# Minibinder variants against the Micrococcales head-to-tail stopper

Target, the head-to-tail stopper from Micrococcales: MSELDDFYVHTVTVETLTGTDGYGRELFAAPVILTPPDTGVFVEQKRRMVRDANGAEVISESTVYGRPEAADLFLPGSRVTYRGATSHVLTVALNDSGDLELPDHIQVALT

Starting binder: MSLEEKIQIIEDLEKEFDDVVKEFESVRHKLKPKEIAMFEEFLVNMAEHMGFLFAVILSKDRSDKGALKAGRRALKGIRRGAKELREVVAENEN

Here is the predicted structure of the unmutated complex.
């Protein structure tokens, strides 16, 4: 149980990007619902500038904070639906405090 | 809790964190290279955690109890870092 668990009060649906087909269409895994109390996330709707995998600066419209074990669901390009609006994952960061015992979490930037 | 009260919590936390940063810079010359690296990493990690906790404090989806809990968690982290900094400095001065 993380000290942050009480803060994850939002529900999202994630369709993880798994690859492309032979026609270049993106392929997505079956939807996974992340919802309180056990798997929920926290969504902050705030614009920020982030760097994508190519180093380009892009604008993120929202951020998902979540448990570290969810990191593999949020591969860049994955679809995330929150309150009926679908966005794509730009970046995923793991905030691991290590020796100073701040609670670990992931930070997912969405389009 | 009013928006003003939530902002005051955030401003108080930012002041406490800024004081720790200033204290670190003032005693940097008393620290070994590994200790400097550790505290620099802590300061970056704490700033990132504070960003998340401030989002929680300001969220309309959280109760006043939740906002206060997020504030207490941030303060605990800040004060633990300050305490450890002072302990390391004191140890190095012996």
């Amino acid at each position: 149980m993380s000290e942050l668990d009480d803060f994850y009060v939002h529900t999202v649906t994630v369709e993880t990007l798994t690859g492309t087909d032979g026609y270049g269409r993106e392929l997505f895994a079956a939807p996974v619902i992340l919802t309180p109390p056990d798997t929920g996330v926290f969504v902050e709707q705030k614009r920020r500038m982030v760097r994508d995998a190519n180093g380009a600066e892009v604008i993120s419209e929202s951020t998902v904070y979540g448990r570290p074990e969810a990191a593999d669901l949020f591969l860049p390009g994955s679809r995330v639906t929150y309150r009926g609006a679908t966005s794509h994952v730009l970046t995923v960061a793991l905030n691991d405090s290590g020796d100073l015992e701040l609670p670990d979490h992931i930070q997912v930037a969405l389009t | 809790m009013s928006l003003e009260e939530k902002i005051q919590i955030i401003e108080d936390l930012e002041k406490e964190f800024d004081d720790v940063v200033k204290e670190f810079e003032s005693v940097r010359h008393k620290l070994k290279p590994k200790e400097i690296a550790m505290f620099e990493e802590f300061l970056v990690n704490m700033a990132e955690h504070m960003g998340f906790l401030f989002a929680v404090i300001l969220s309309k989806d959280r109760s006043d109890k939740g906002a206060l809990k997020a504030g207490r968690r941030a303060l605990k982290g800040i004060r633990r870092g300050a305490k450890e900094l002072r302990e390391v400095v004191a140890e190095n001065e012996n």

Nothing here is measured in the lab; the structures and the binding effects are all computational predictions.

## The middle of helix 2

The first variant makes the swap M46->W in binder helix 2. The starting design, which serves as the reference, has no reliable placement on the target, so the partners of M46 are unknown. The predicted binding outlook is likely negative. The variant cannot be placed reliably either, leaving no contacts to explain the result.

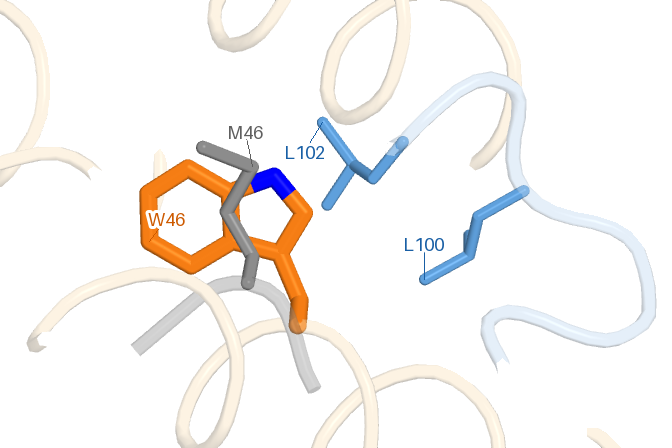
Binder swap M46->W with target L100 and L102, showing the old side chain in gray, the new one in orange and target residues in blue. Each close-up shows one of several predicted models, with close polar atoms joined by dashes; the text follows the consensus of the predictions, so the two can differ.

One turn earlier, F42->Y adds a hydroxyl to a binder ring whose contacts are equally uncertain. Against the reference, the computed outcome is a loss. The binding mode remains unresolved, so the cause is unclear, and the starting design stays the reference.

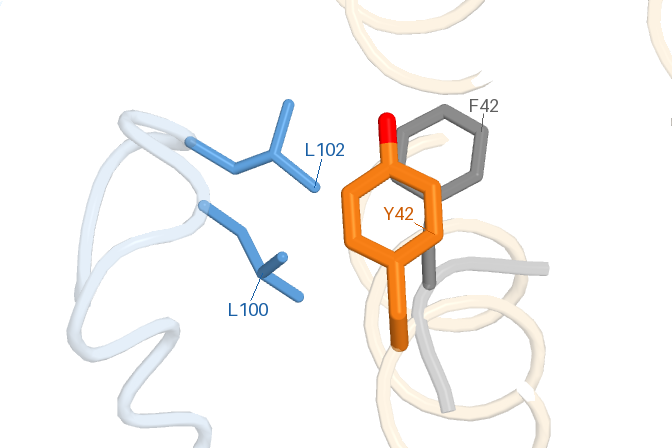
Binder swap F42->Y with target L100 and L102.

## The face of helix 3

G66->L puts a branched hydrophobic side chain on binder helix 3, where the glycine has no assignable partners. Binding after this swap is predicted to be stronger. The binder now takes a defined position, with L66 grazing target E3, L4 and F7. Since the contact is light, part of the benefit may come from replacing a flexible glycine with a good helix former. This variant becomes the reference.

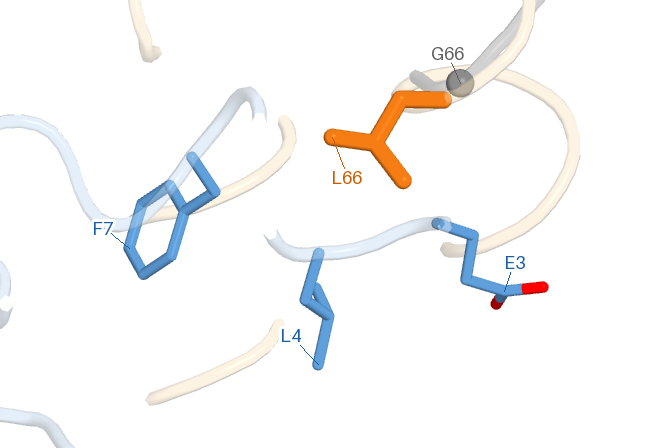
Binder swap G66->L with target E3, L4 and F7, the earlier binder overlaid on the new pose.

G77->H replaces another helix 3 glycine, which makes no lasting contact with the target. The modelled binding outlook is strongly positive. H77 hydrogen-bonds to target E3 and rests against L102 and P103. The binder also shifts: its M38 reaches target D99 and L100 and its F39 reaches L100, while its M46 leaves target L100 and its H49 leaves N95 and S97. The ring probably fills space that glycine leaves empty, and the helix may be steadier too. The swap is carried forward.

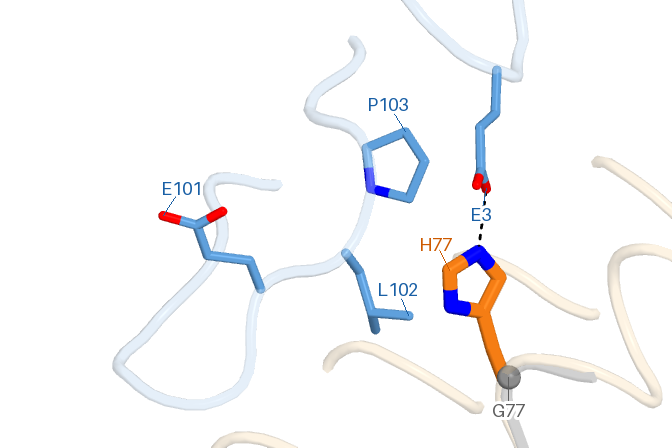
Binder swap G77->H with target E3, E101, L102 and P103, the earlier binder overlaid on the new pose.

## Helix 2 and the loop after it

H49->L changes a helix 2 histidine that lies against target L4, L102 and P103. Compared with the reference, the predicted outcome is a large gain. L49 sits against target L4, P103 and H105, and leucine plausibly suits this mostly nonpolar patch better than a polar ring does. Elsewhere, binder E41, N45 and L66 pick up target L100, S97 and D6 respectively, while binder M38 and F39 draw back from the target's D99 and L100 stretch. L49 joins the reference.

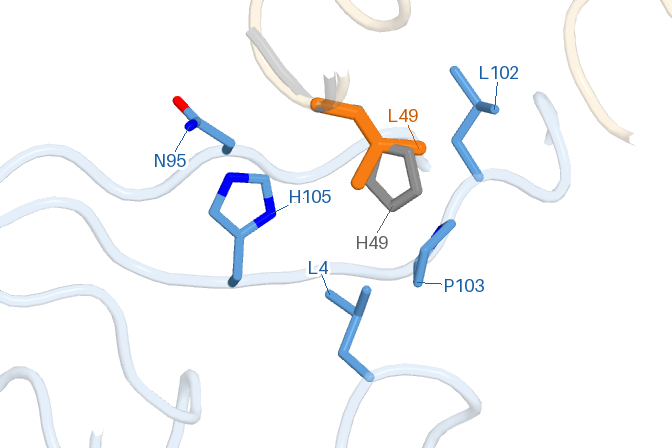
Binder swap H49->L with target L4, N95, L102, P103 and H105.

R62->V is in the binder loop between helices 2 and 3. The arginine touches target V9 and hydrogen-bonds to its backbone, but also lies near the positive charge of target R83. Computed binding after the swap is stronger. V62 only brushes target V9 and F42, while binder D61 settles against target H10 and binder N45 leaves target S97. Relief of charge repulsion may outweigh the lost hydrogen bond. This variant is the new reference.

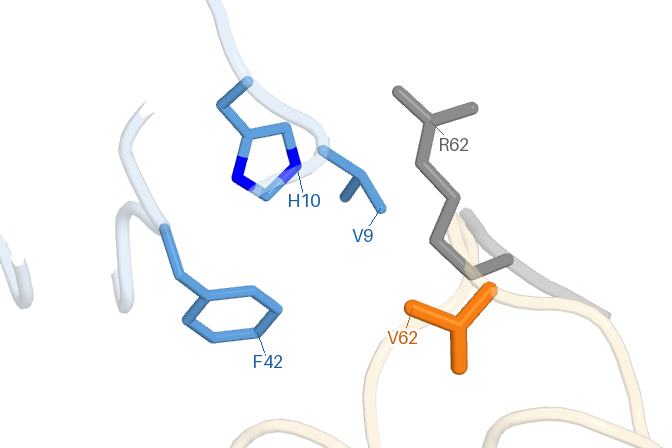
Binder swap R62->V with target V9, H10 and F42.

## Helix 3 over target F7

R73->N shortens a binder side chain that lies along target E3 and F7. The predicted outlook for binding is likely neutral. N73 gives up that packing and hydrogen-bonds to target E3, which may be an even trade. The reference keeps R73.

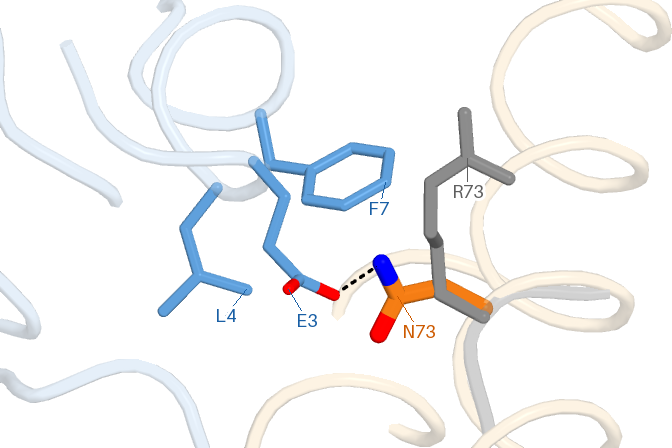
Binder swap R73->N with target E3, L4 and F7.

A70->W puts a bulky ring where a small binder alanine meets target F7. Relative to the reference, the modelled outcome is a large loss. W70 contacts target E3, L4 and F7, but binder K69 loses F7. Binder E41 and N45 also leave target L100, as binder M38 and F39 move onto that loop. Tryptophan probably overfills a close-fitting spot and disturbs the seating of both helices. A70 stays.

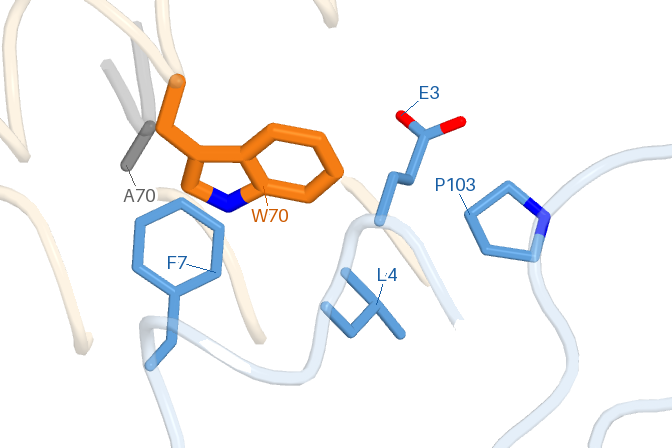
Binder swap A70->W with target E3, L4, F7 and P103.

## Along helix 2

E48->K reverses the charge of a binder residue that only skims target N95, H105 and Q107. Binding afterwards is expected to be about the same. K48 leans on target N95, and the salt bridge between binder R80 and target E101 disappears. Position 48 seems peripheral enough to take either charge, and the swap is not kept.

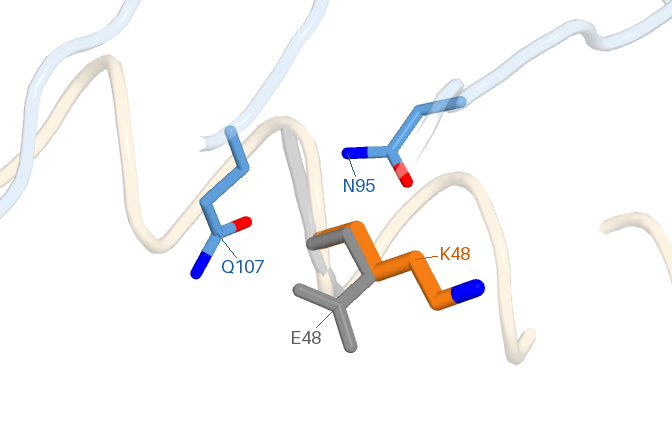
Binder swap E48->K with target N95 and Q107.

M38->N replaces a binder methionine in glancing contact with target L100. The computed binding outlook is likely neutral. The smaller, polar N38 touches the same leucine just as lightly, suggesting that this position contributes little. The reference is unchanged.

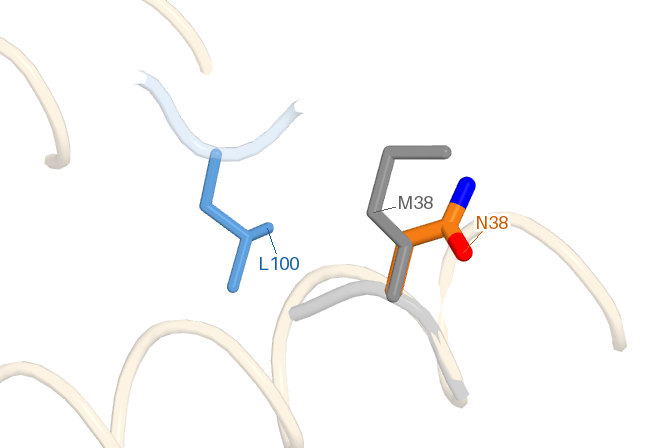
Binder swap M38->N with target L100.

F52->M removes a binder ring nestled among target L4, Y8, F42, Y65 and H105. Set against the reference, the predicted outcome is a wash. M52 keeps those partners except target F42, so a flexible hydrophobic chain appears to fill this largely aromatic site about as well. F52 is retained.

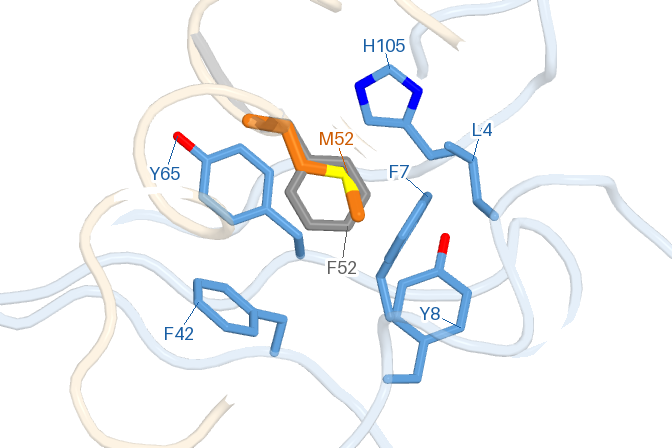
Binder swap F52->M with target L4, F7, Y8, F42, Y65 and H105.

## Helix 3 at the target's L100 to P103 loop

H77->Y enlarges the binder ring that hydrogen-bonds to target E3 and lies against E3, L102 and P103. Modelled binding after the swap is essentially the same. Y77 reproduces these interactions, which probably explains the tolerance. At target L100, binder M38 and F39 take over from E41 and N45, and binder R80 loses its hydrogen bond to that residue's backbone. H77 remains in the reference.

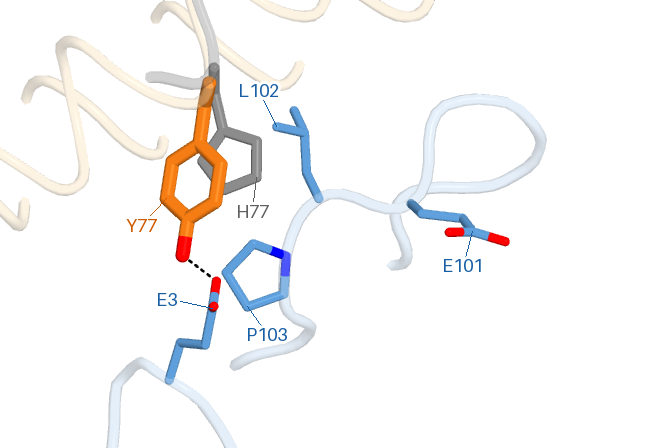
Binder swap H77->Y with target E3, E101, L102 and P103.

R80->L removes a binder arginine that rests on target E101, forms a salt bridge with it and hydrogen-bonds to the backbone of L100 and E101. The binding outlook, as predicted, is likely neutral. L80 has no persistent target partner. Binder R73 gains a salt bridge to target E3, and binder E84 no longer sits near the like-charged target E101, changes that may offset the missing bonds. The swap is set aside.

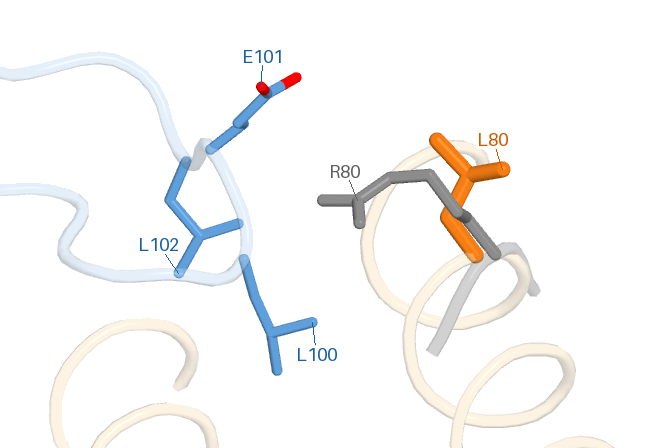
Binder swap R80->L with target L100, E101 and L102.

H77->F puts a nonpolar ring in place of the binder histidine that bonds to target E3 beside L102 and P103. The computed outcome against the reference is a wash. F77 touches the same residues without a hydrogen bond, and contacts around target L100 rearrange as they do with tyrosine. Since histidine, tyrosine and phenylalanine fare alike, the advantage over glycine probably comes from ring packing or helix stability more than from hydrogen bonding. The reference keeps histidine.

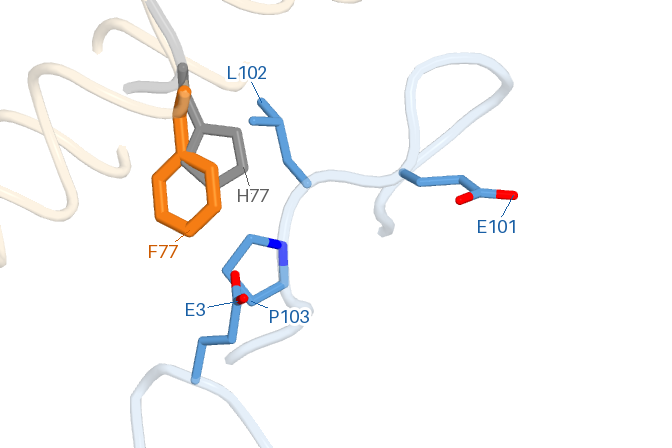
Binder swap H77->F with target E3, E101, L102 and P103.

R80->D substitutes a short acid for the binder arginine that engages target E101 and the L100 backbone. Predicted binding after this reversal is about the same. D80 makes no stable contact, and binder K76 loses its salt bridge to target E3, though binder E84 is again clear of target E101. Together with the leucine variant, this suggests that the arginine's bonds bring little net benefit, perhaps because water competes for them. R80 stays.

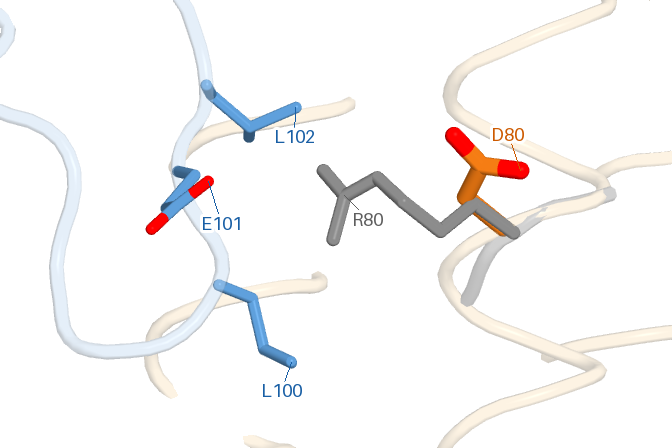
Binder swap R80->D with target L100, E101 and L102.

## Around the target's N-terminal segment

K69->Q neutralizes a helix 3 lysine that forms a salt bridge with target D6 and lies against F7. The modelled outlook is likely neutral. Q69 hydrogen-bonds to target D6 and still touches F7, so an uncharged polar side chain seems sufficient. The salt bridge from binder K76 to target E3 also drops out. The swap is not carried forward.

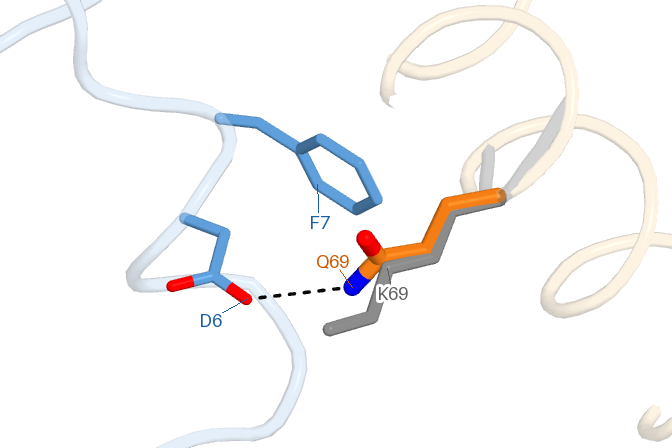
Binder swap K69->Q with target D6 and F7.

L49->A trims the helix 2 leucine that sits against target L4 and P103 in the reference. The predicted outcome of this comparison is a loss. A49 only grazes target H105, and binder H77 loses its packing against target E3. A new hydrogen bond from binder E48 to target N95 does not make up the difference. Alanine probably leaves the nonpolar patch underfilled, so L49 is kept.

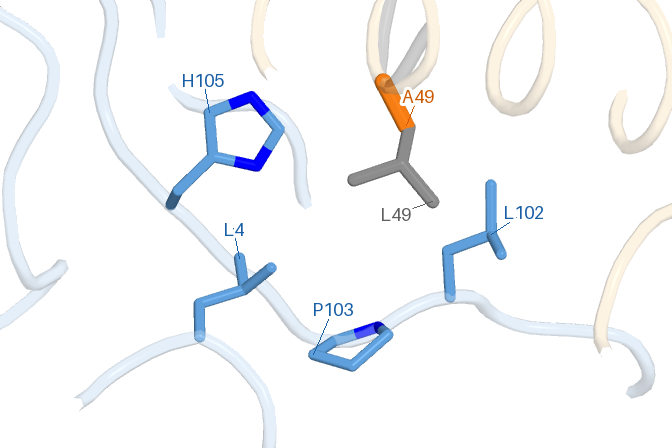
Binder swap L49->A with target L4, L102, P103 and H105.

L66->I changes the branching of the helix 3 residue that meets target D6 and F7. Binding after the swap is computed to be about the same. I66 keeps target F7 but loses D6, while binder V62 sits more firmly on target V9. Either hydrophobic shape appears to serve, and the reference retains leucine.

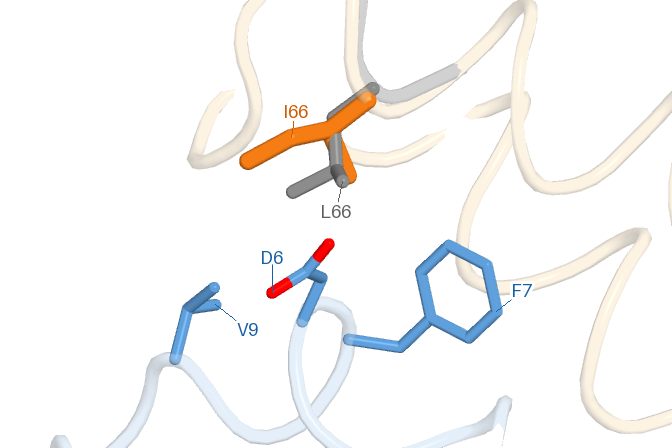
Binder swap L66->I with target D6, F7 and V9.

D61->L replaces a binder loop aspartate that touches and hydrogen-bonds to target H10 and forms a salt bridge with R83. The predicted binding outlook is likely negative. L61 makes only faint contact with target H10, Y82 and R83. Leucine can supply neither the hydrogen bond nor the opposite charge, which probably accounts for the drop. D61 stays.

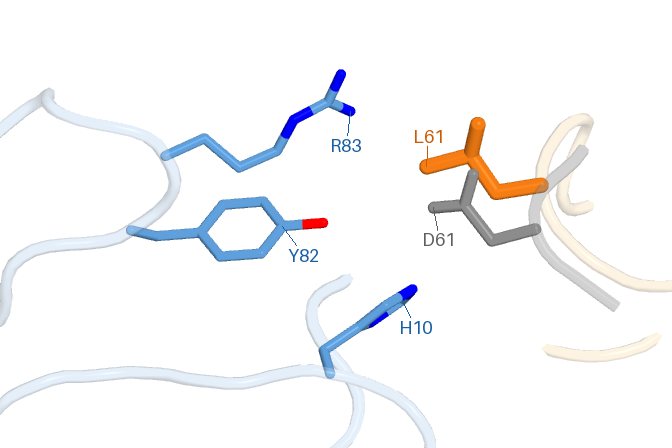
Binder swap D61->L with target H10, Y82 and R83.

## The whole interface

The best design overall carries H49->L/R62->V/G66->L/G77->H. It has a confidently modelled interface and is predicted to bind far better than the start.

Its sequence: MSLEEKIQIIEDLEKEFDDVVKEFESVRHKLKPKEIAMFEEFLVNMAELMGFLFAVILSKDVSDKLALKAGRRALKHIRRGAKELREVVAENEN

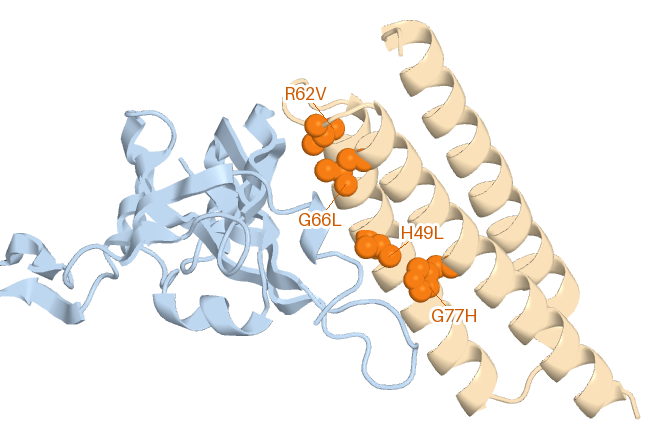
The whole final complex, with the target in pale blue, the binder in pale orange and side chains that differ from the start as orange spheres.

The predictions favor a binder that covers target L4, F7, L102 and P103 with well-fitted, mostly hydrophobic side chains. On binder helix 2, that means leucine at 49, in preference to histidine or alanine, and phenylalanine or methionine at 52. On helix 3, it means leucine or isoleucine at 66, a small residue such as alanine at 70, and histidine, tyrosine or phenylalanine at 77. In the binder loop facing target H10 and R83, they favor aspartate at 61 and an uncharged residue such as valine at 62.

Binder positions 38, 48, 69, 73 and 80 tolerate the swaps tried, even where a salt bridge is lost. The predictions disfavor glycine at binder 66 and 77, tryptophan's bulk at 70, arginine at 62 near target R83, and leucine in place of the acid at 61. Binder Y42 and W46 also fare worse, though only the unplaced starting design gives evidence on them.